Our target is a DUF6197 family protein from Mycolicibacterium phlei.

Target sequence: MTMQIPSALQVLEAASEILSDPARWHQGNYYSDDGEAYCSIGAIKKACRDMGCPAYWRTHADDLLREVLMEMYPDLDVPDVDHVSIAAWNDAPERLHEEVVAVFEKARALAAERGM

Starting minibinder: MKLKDIIKAIKEGPESAKKALIKVVKTALSDPKHKKVRDKAVKELEKADVEGMIDVMDELADYANKNKVSEDELFSRQTIDLIMNALKKLAQ

The two are predicted to dock like this:
Amino acid sequence: MTMQIPSALQVLEAASEILSDPARWHQGNYYSDDGEAYCSIGAIKKACRDMGCPAYWRTHADDLLREVLMEMYPDLDVPDVDHVSIAAWNDAPERLHEEVVAVFEKARALAAERGM
Amino acid sequence: MKLKDIIKAIKEGPESAKKALIKVVKTALSDPKHKKVRDKAVKELEKADVEGMIDVMDELADYANKNKVSEDELFSRQTIDLIMNALKKLAQ
Repeated sequence: MTMQIPSALQVLEAASEILSDPARWHQGNYYSDDGEAYCSIGAIKKACRDMGCPAYWRTHADDLLREVLMEMYPDLDVPDVDHVSIAAWNDAPERLHEEVVAVFEKARALAAERGM
Repeated sequence: MKLKDIIKAIKEGPESAKKALIKVVKTALSDPKHKKVRDKAVKELEKADVEGMIDVMDELADYANKNKVSEDELFSRQTIDLIMNALKKLAQ
């Protein structure tokens, strides 16, 4: 039996819809305690599970999100690791919901541009 | 063990990554209340290829967040995010 892997674009579109309502965006954990709100990775994980793919990391949706973050927030790079953390970015106390929406919009555009 | 050492070990290859991840799991889940989850994860890591390692770590991230295990340790969401990305690059 072959697991169906949704496209990065399909996943990012579904995650963007989840996160479009600021009440459904969460900081500090993948999911709020009541399970009704999601951090950025949590939304990707939820979208993938809804599409029958529990292995969200195989869709590369998170890879595109990291690329956008490296472009839009160049100061996030972790020294000696040479990469960004989506979780750290999501959880910053200064993070605004509109920034999350904008990052996902740009990631969707990137996915579409690359046929992903 | 520090995050930079874990990332370095992952970059050195699958066997080095496996050894480092097993040490992380044993350390972060050392409390006896995690024995069942810890022992299962170690057993699975011993058998895993890189994609299997990613699957185990993803499952443990969910466990750690649900059980508030590593708020300032190796199993924080921020640290796991970086470990997962390093393993994904190794798998390519």

Every structure here, and every verdict on whether a change helps or harms binding, is computed rather than measured.

We begin by making R77->H + N85->V in the binder, and predicted affinity rises. In helix 5, R77 forms a salt bridge with the target's D91. Histidine makes a hydrogen bond there instead and nestles among the target's G28, N29, Y30, C39 and A87. Further along the helix, valine gives up asparagine's hydrogen bond to the target's H83 but stays against its R66. Compact side chains may suit these spots, though we cannot divide the credit. Both changes go into the running best.

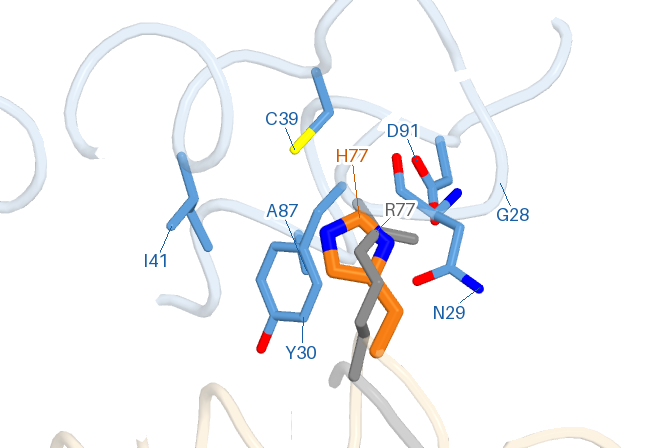
R77->H near the target's Y30, A87 and D91, with the old side chain gray, the new one orange and target residues blue. Dashes in these pictures mark polar contacts in a single prediction; some don't hold up in repeat predictions, and the text doesn't count them.

Round two tries D62->V + V85->T, and predicted affinity falls sharply. The binder's D62, in helix 4, has a salt bridge to the target's K45 and a hydrogen bond to its Y31. Valine can make neither and only grazes the lysine. Threonine actually adds a hydrogen bond to the target's R66, so the missing carboxylate is the likelier cause. We keep neither change.

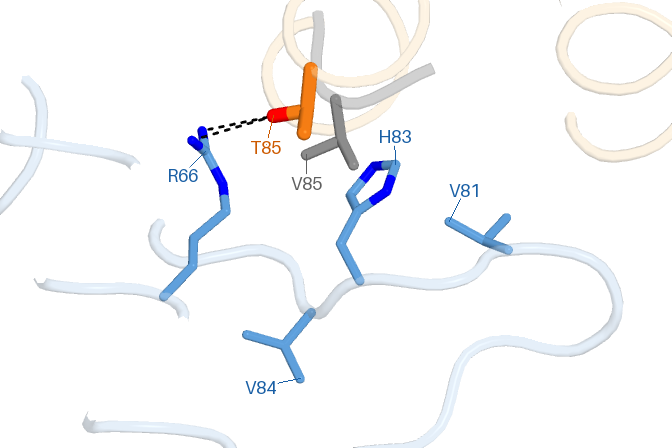
V85->T, shown with the target's R66 and H83.

With K4->R + L82->A, predicted affinity is about the same. Arginine in helix 1 gains a salt bridge to the target's D80, while alanine in helix 5 loses leucine's contact with the target's V78 and S85. A gain may be cancelling a loss, or neither may matter much. The running best stands.

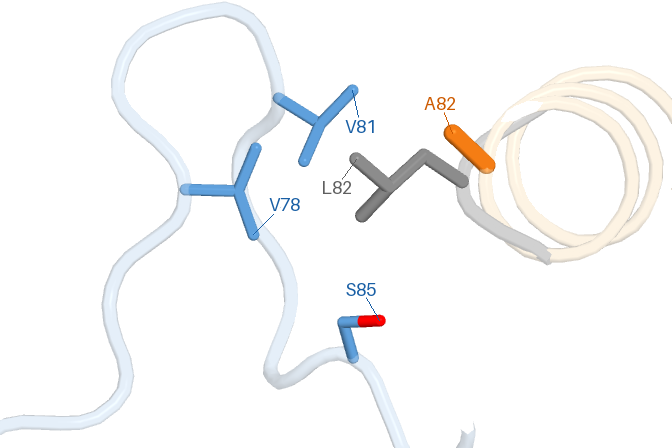
L82->A beside the target's V78, V81 and S85.

Next comes D58->Y + S70->L, which the calculation strongly disfavors. The binder's D58 pairs with the target's K45. Tyrosine spreads over the target's K45, P54, Y56 and W57 and hydrogen-bonds to the P54 backbone, but it has no charge to offer. Binder position 70 lies in a loop, with no lasting target contact before or after. I infer that the added surface cannot pay for the lost salt bridge, and we drop the pair.

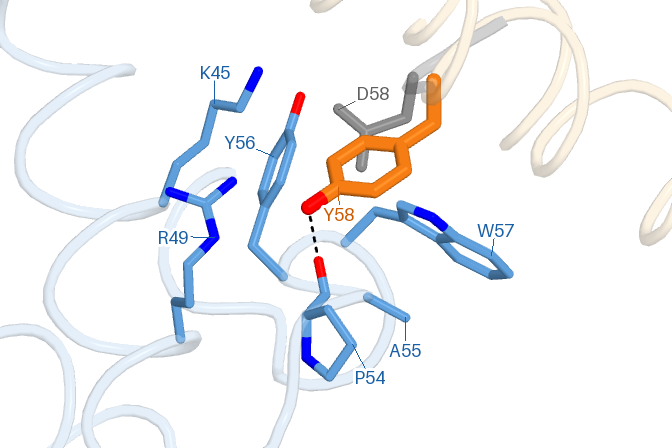
D58->Y among the target's K45, P54, Y56 and W57.

In round five, K4->M + K11->A leaves predicted affinity essentially unchanged. Methionine rests against the target's D80 as K4 does, and alanine removes the hydrogen bond from K11 to that residue's backbone. This helix 1 contact looks dispensable, but nothing is gained, so the lysines stay.

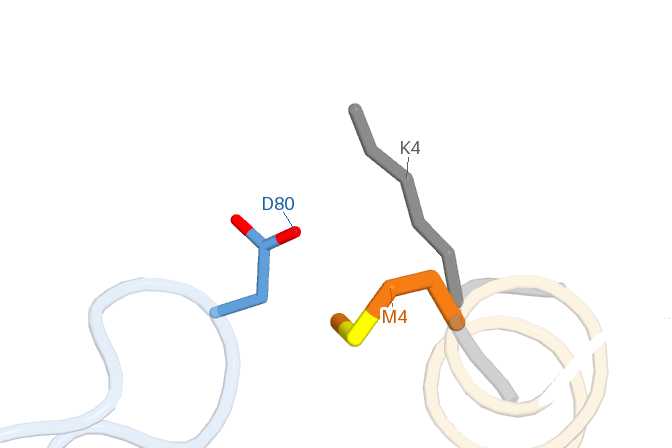
K4->M next to the target's D80.

The pair N65->L + L82->F is predicted to destabilize the complex substantially. The binder's N65, in helix 4, hydrogen-bonds to the backbone of the target's Y30 and Y31. Leucine stays by that loop but has no polar group to satisfy it. Phenylalanine, meanwhile, shifts from leucine's place near the target's V78 toward its V81 and H83. Either the lost hydrogen bonds or the bulky ring could be responsible, and we leave both behind.

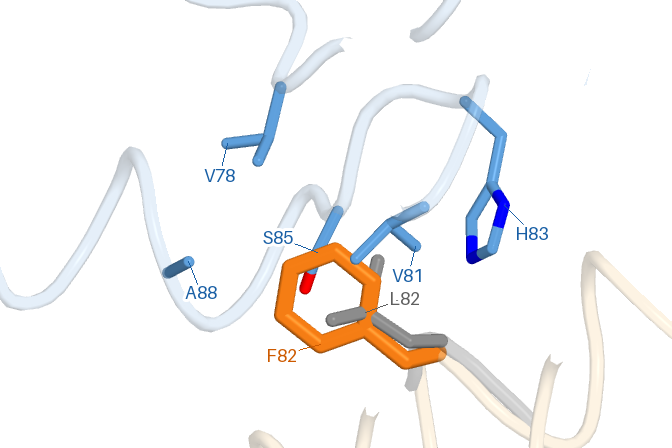
L82->F with the target's V78, V81, H83 and S85.

Round seven brings I54->L + N65->D, and predicted affinity holds steady. Leucine in helix 4 lies against the target's W57 just as isoleucine does. Aspartate stays on the target's N29 and Y30 and retains a hydrogen bond to the Y30 backbone. Each change preserves much of the original chemistry, which may explain the tie. Neither is adopted.

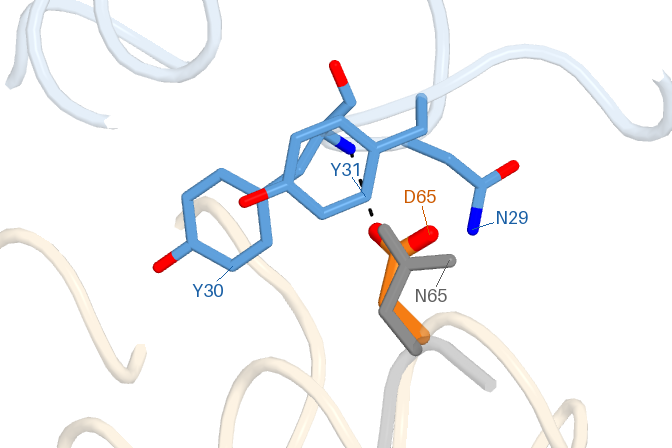
N65->D alongside the target's N29, Y30 and Y31.

Now take D58->R + Q78->Y: predicted affinity is much lower. Arginine touches the target's Y56 and W57, but it puts a positive charge where the target's K45 had an acidic partner. In helix 5, tyrosine meets the target's S85 and A88 while forfeiting glutamine's hydrogen bond to its D91. Both changes could hurt, though once again a large drop accompanies the loss of the binder's D58. We discard them.

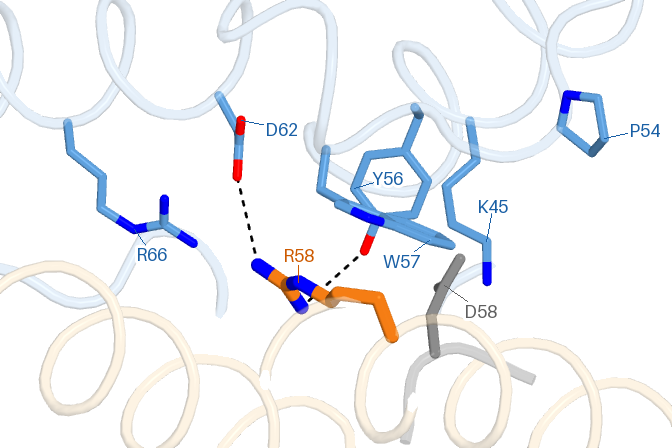
D58->R near the target's K45, Y56 and W57.

For E51->W + H77->N, the calculation shows no real preference. Tryptophan in helix 4 keeps contact with the target's W57 but loses the salt bridge to its R58. Asparagine retains only the target's Y30 from histidine's broad set of neighbors. The contacts do not readily explain why this costs so little. The running best remains the design from round one.

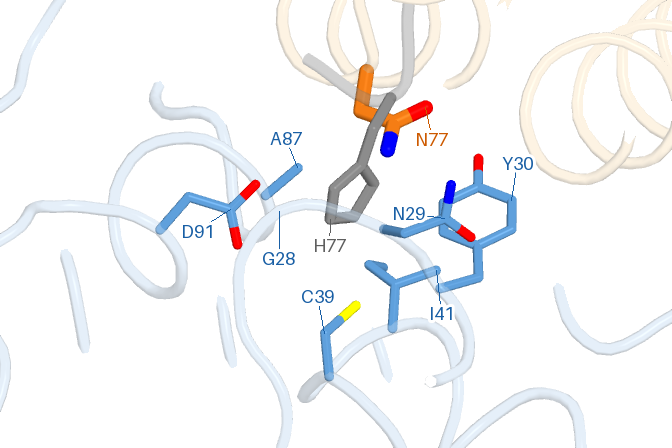
H77->N, with the target's G28, N29, Y30, A87 and D91 around it.

Round ten is A61->G + D81->E, and predicted affinity is higher. In helix 5, D81 forms a salt bridge with the target's R66 and hydrogen bonds to its S85 and the backbone of its I86 and A87. Glutamate preserves that network, and its longer chain also lies along R66 and I86. Glycine in helix 4 all but gives up alanine's contact with the target's Y30. Extra reach, extra room or both may let the helices settle better. We carry both changes into the new running best.

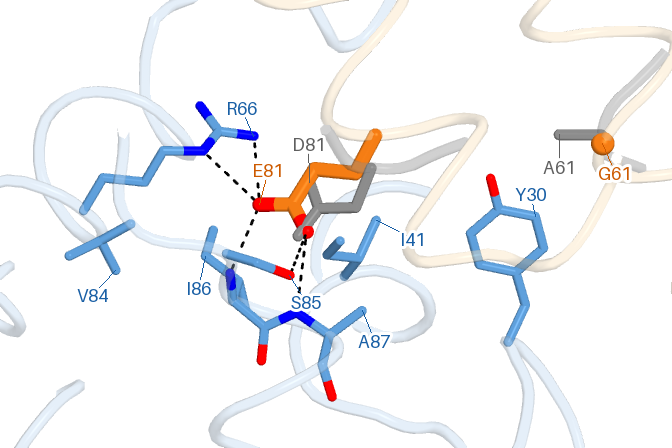
A61->G + D81->E, shown with the target's Y30, R66, S85, I86 and A87.

From there, N65->Q + E81->D makes little difference to predicted affinity. Glutamine hydrogen-bonds to the backbone of the target's Y30 and Y31, and the restored aspartate keeps the polar network around the target's R66 and S85. This cautions us against crediting the previous gain to glutamate alone, although glutamine could be masking a loss. The binder keeps N65 and E81.

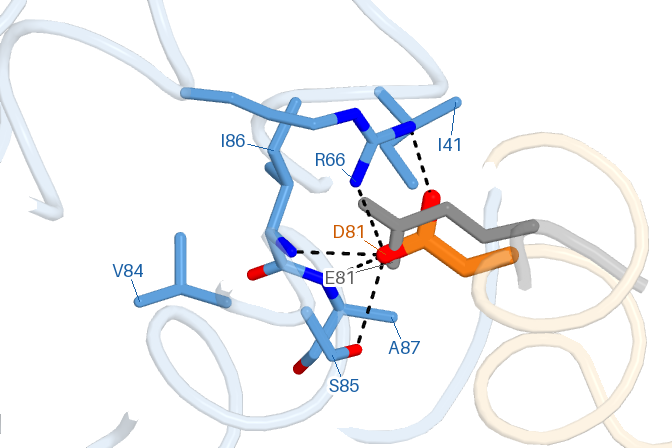
E81->D beside the target's I41, R66 and S85.

With D62->E + L82->I, predicted affinity stays level. Glutamate maintains the salt bridges to the target's K45 and R49 and the hydrogen bond to its Y31. Isoleucine remains on the target's V81, trading its S85 for P79. Set beside round two, this suggests that charge matters more than length at binder position 62. The running best is unchanged.

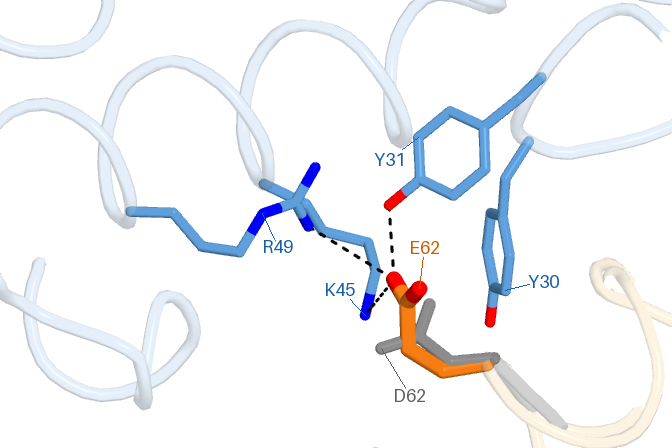
D62->E facing the target's Y31, K45 and R49.

Round thirteen, D55->E + L82->A, is neither favored nor disfavored by the calculation. In helix 4, glutamate replaces aspartate's hydrogen bond to the target's W57 with simple contact. Alanine leaves the target's S85 and scarcely reaches its V81. Trimming the binder's L82 has now been tolerated with different partners, so its bulk seems to contribute little. We adopt neither change.

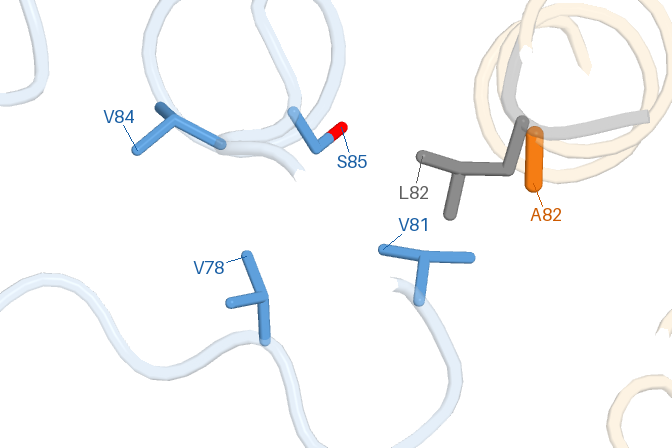
L82->A near the target's V81, V84 and S85.

Then H77->N + L82->M gives much the same predicted affinity. Asparagine again touches only the target's Y30, losing the hydrogen bond to its D91, while methionine covers the target's V81 and S85 as leucine does. Histidine's particular contacts therefore appear optional, although H77 and L82 stay in the running best.

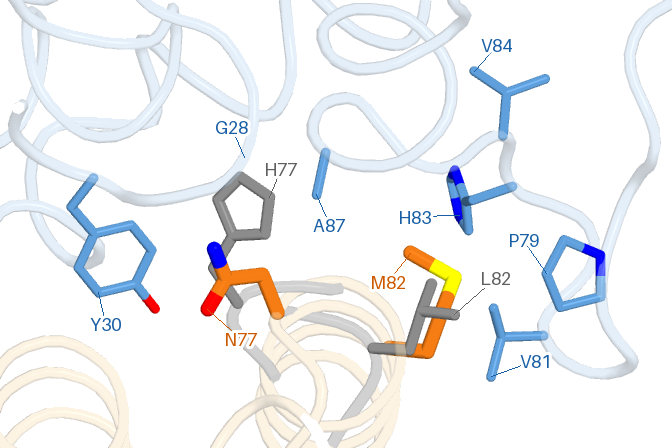
H77->N + L82->M, with the target's Y30, V81 and A87 among the residues drawn.

In round fifteen we make D55->W + E81->Y, and predicted affinity hardly moves. Tryptophan exchanges the hydrogen bond to the target's W57 for broad contact with its M3, P54, A55 and W57. Tyrosine loses glutamate's salt bridge and backbone hydrogen bonds, but finds new hydrogen bonds to the target's D62 and R66. The new interactions may make up for the old ones, so an acid does not seem obligatory at either position. The pair is not carried forward.

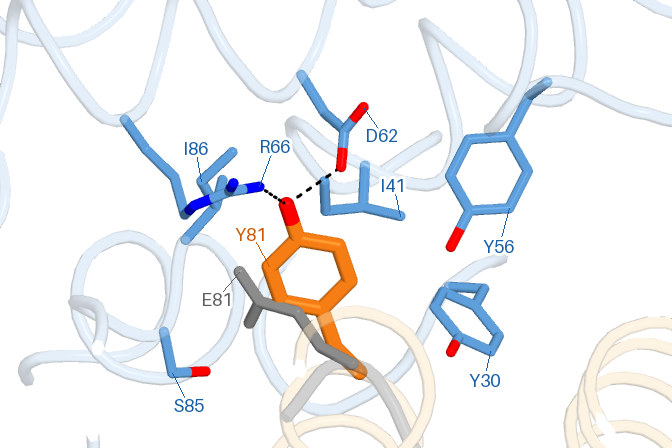
E81->Y among the target's I41, D62, R66, S85 and I86.

The calculation disfavors the next pair, L3->Y + K88->D. The binder's K88, in helix 5, lies against the target's W57 and forms salt bridges with its D62 and D63. Aspartate loses all of that and sets a negative charge beside the target's D63. In helix 1, tyrosine gives up leucine's contact with the target's V81. The charge reversal is the more natural explanation, though it is not isolated. We keep L3 and K88.

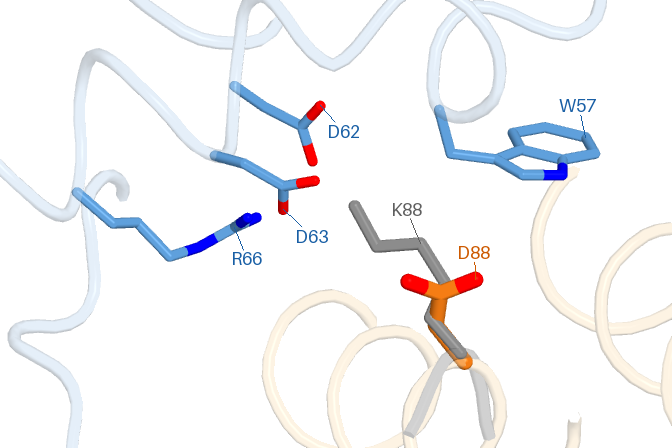
K88->D with the target's W57, D62, D63 and R66.

With H77->F + V85->H, predicted affinity falls. Phenylalanine occupies much the same site as H77 but cannot hydrogen-bond to the target's D91. Since asparagine loses that bond without evident cost, any penalty here may come from holding a nonpolar ring against the carboxylate. At binder position 85, histidine keeps the target's H83 but loses valine's contact with its R66, which could also account for the drop. Neither change is kept.

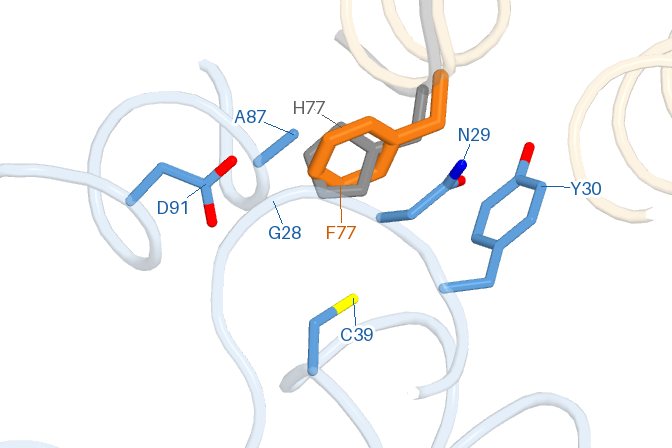
H77->F beside the target's Y30, C39, A87 and D91.

Round eighteen tries D58->E + N65->D, and predicted affinity is roughly preserved. Glutamate keeps both the salt bridge to the target's K45 and the contact with its Y56. Aspartate hydrogen-bonds to the target's N29 and the backbone of its Y30. This fits a preference for an acid at binder position 58 and a polar group at 65, and the running best holds.

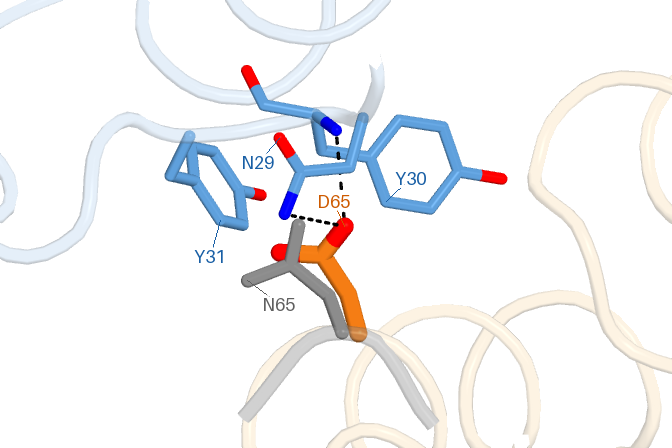
N65->D, shown with the target's N29, Y30 and Y31.

The best design overall is therefore the one from round ten. It carries A61->G + R77->H + D81->E + N85->V, its predicted affinity is higher than that of the starting design, and its interface is modelled with confidence.

Final sequence: MKLKDIIKAIKEGPESAKKALIKVVKTALSDPKHKKVRDKAVKELEKADVEGMIDVMDELGDYANKNKVSEDELFSHQTIELIMVALKKLAQ

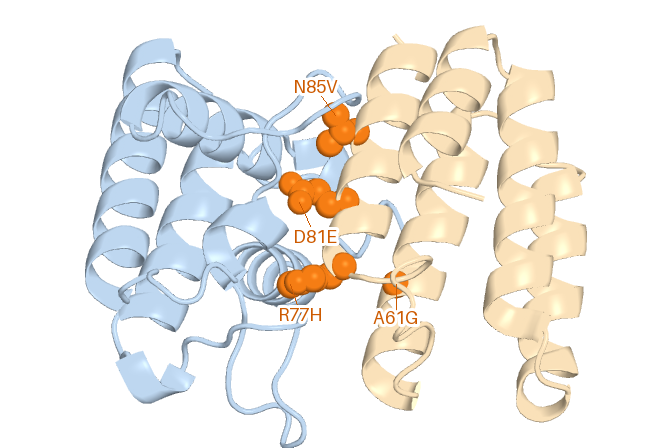
The whole final complex, with the target pale blue, the binder pale orange and side chains that differ from the start as orange spheres.

So what does this target want? Helices 4 and 5 of the binder carry the interface, and because the changes came in pairs, each position's preference is an inference. Most clearly, the predictions favor acids at binder positions 58 and 62, facing the target's basic patch of K45 and R49, with aspartate or glutamate serving about equally. They also favor a hydrogen-bonding side chain at 65, against the target's N29 to Y31 loop, and lysine at 88, opposite the target's D62 and D63.

Elsewhere on the binder, the favored combinations are histidine at 77 with valine at 85, and glycine at 61 with glutamate at 81. Asparagine is tolerated at 77, and every side chain tried at 81 keeps a polar link to the target's R66. Binder positions 51, 54 and 55, around the target's W57, accept some variety, and 82 accepts small or medium nonpolar side chains.

The predictions argue against removing either acid opposite the target's K45, making binder position 65 nonpolar or reversing the charge at 88. Phenylalanine at 77 or 82 and histidine at 85 also appear only in disfavored pairs. On this surface, the calculation favors matching the charges and satisfying the polar groups before adding bulk.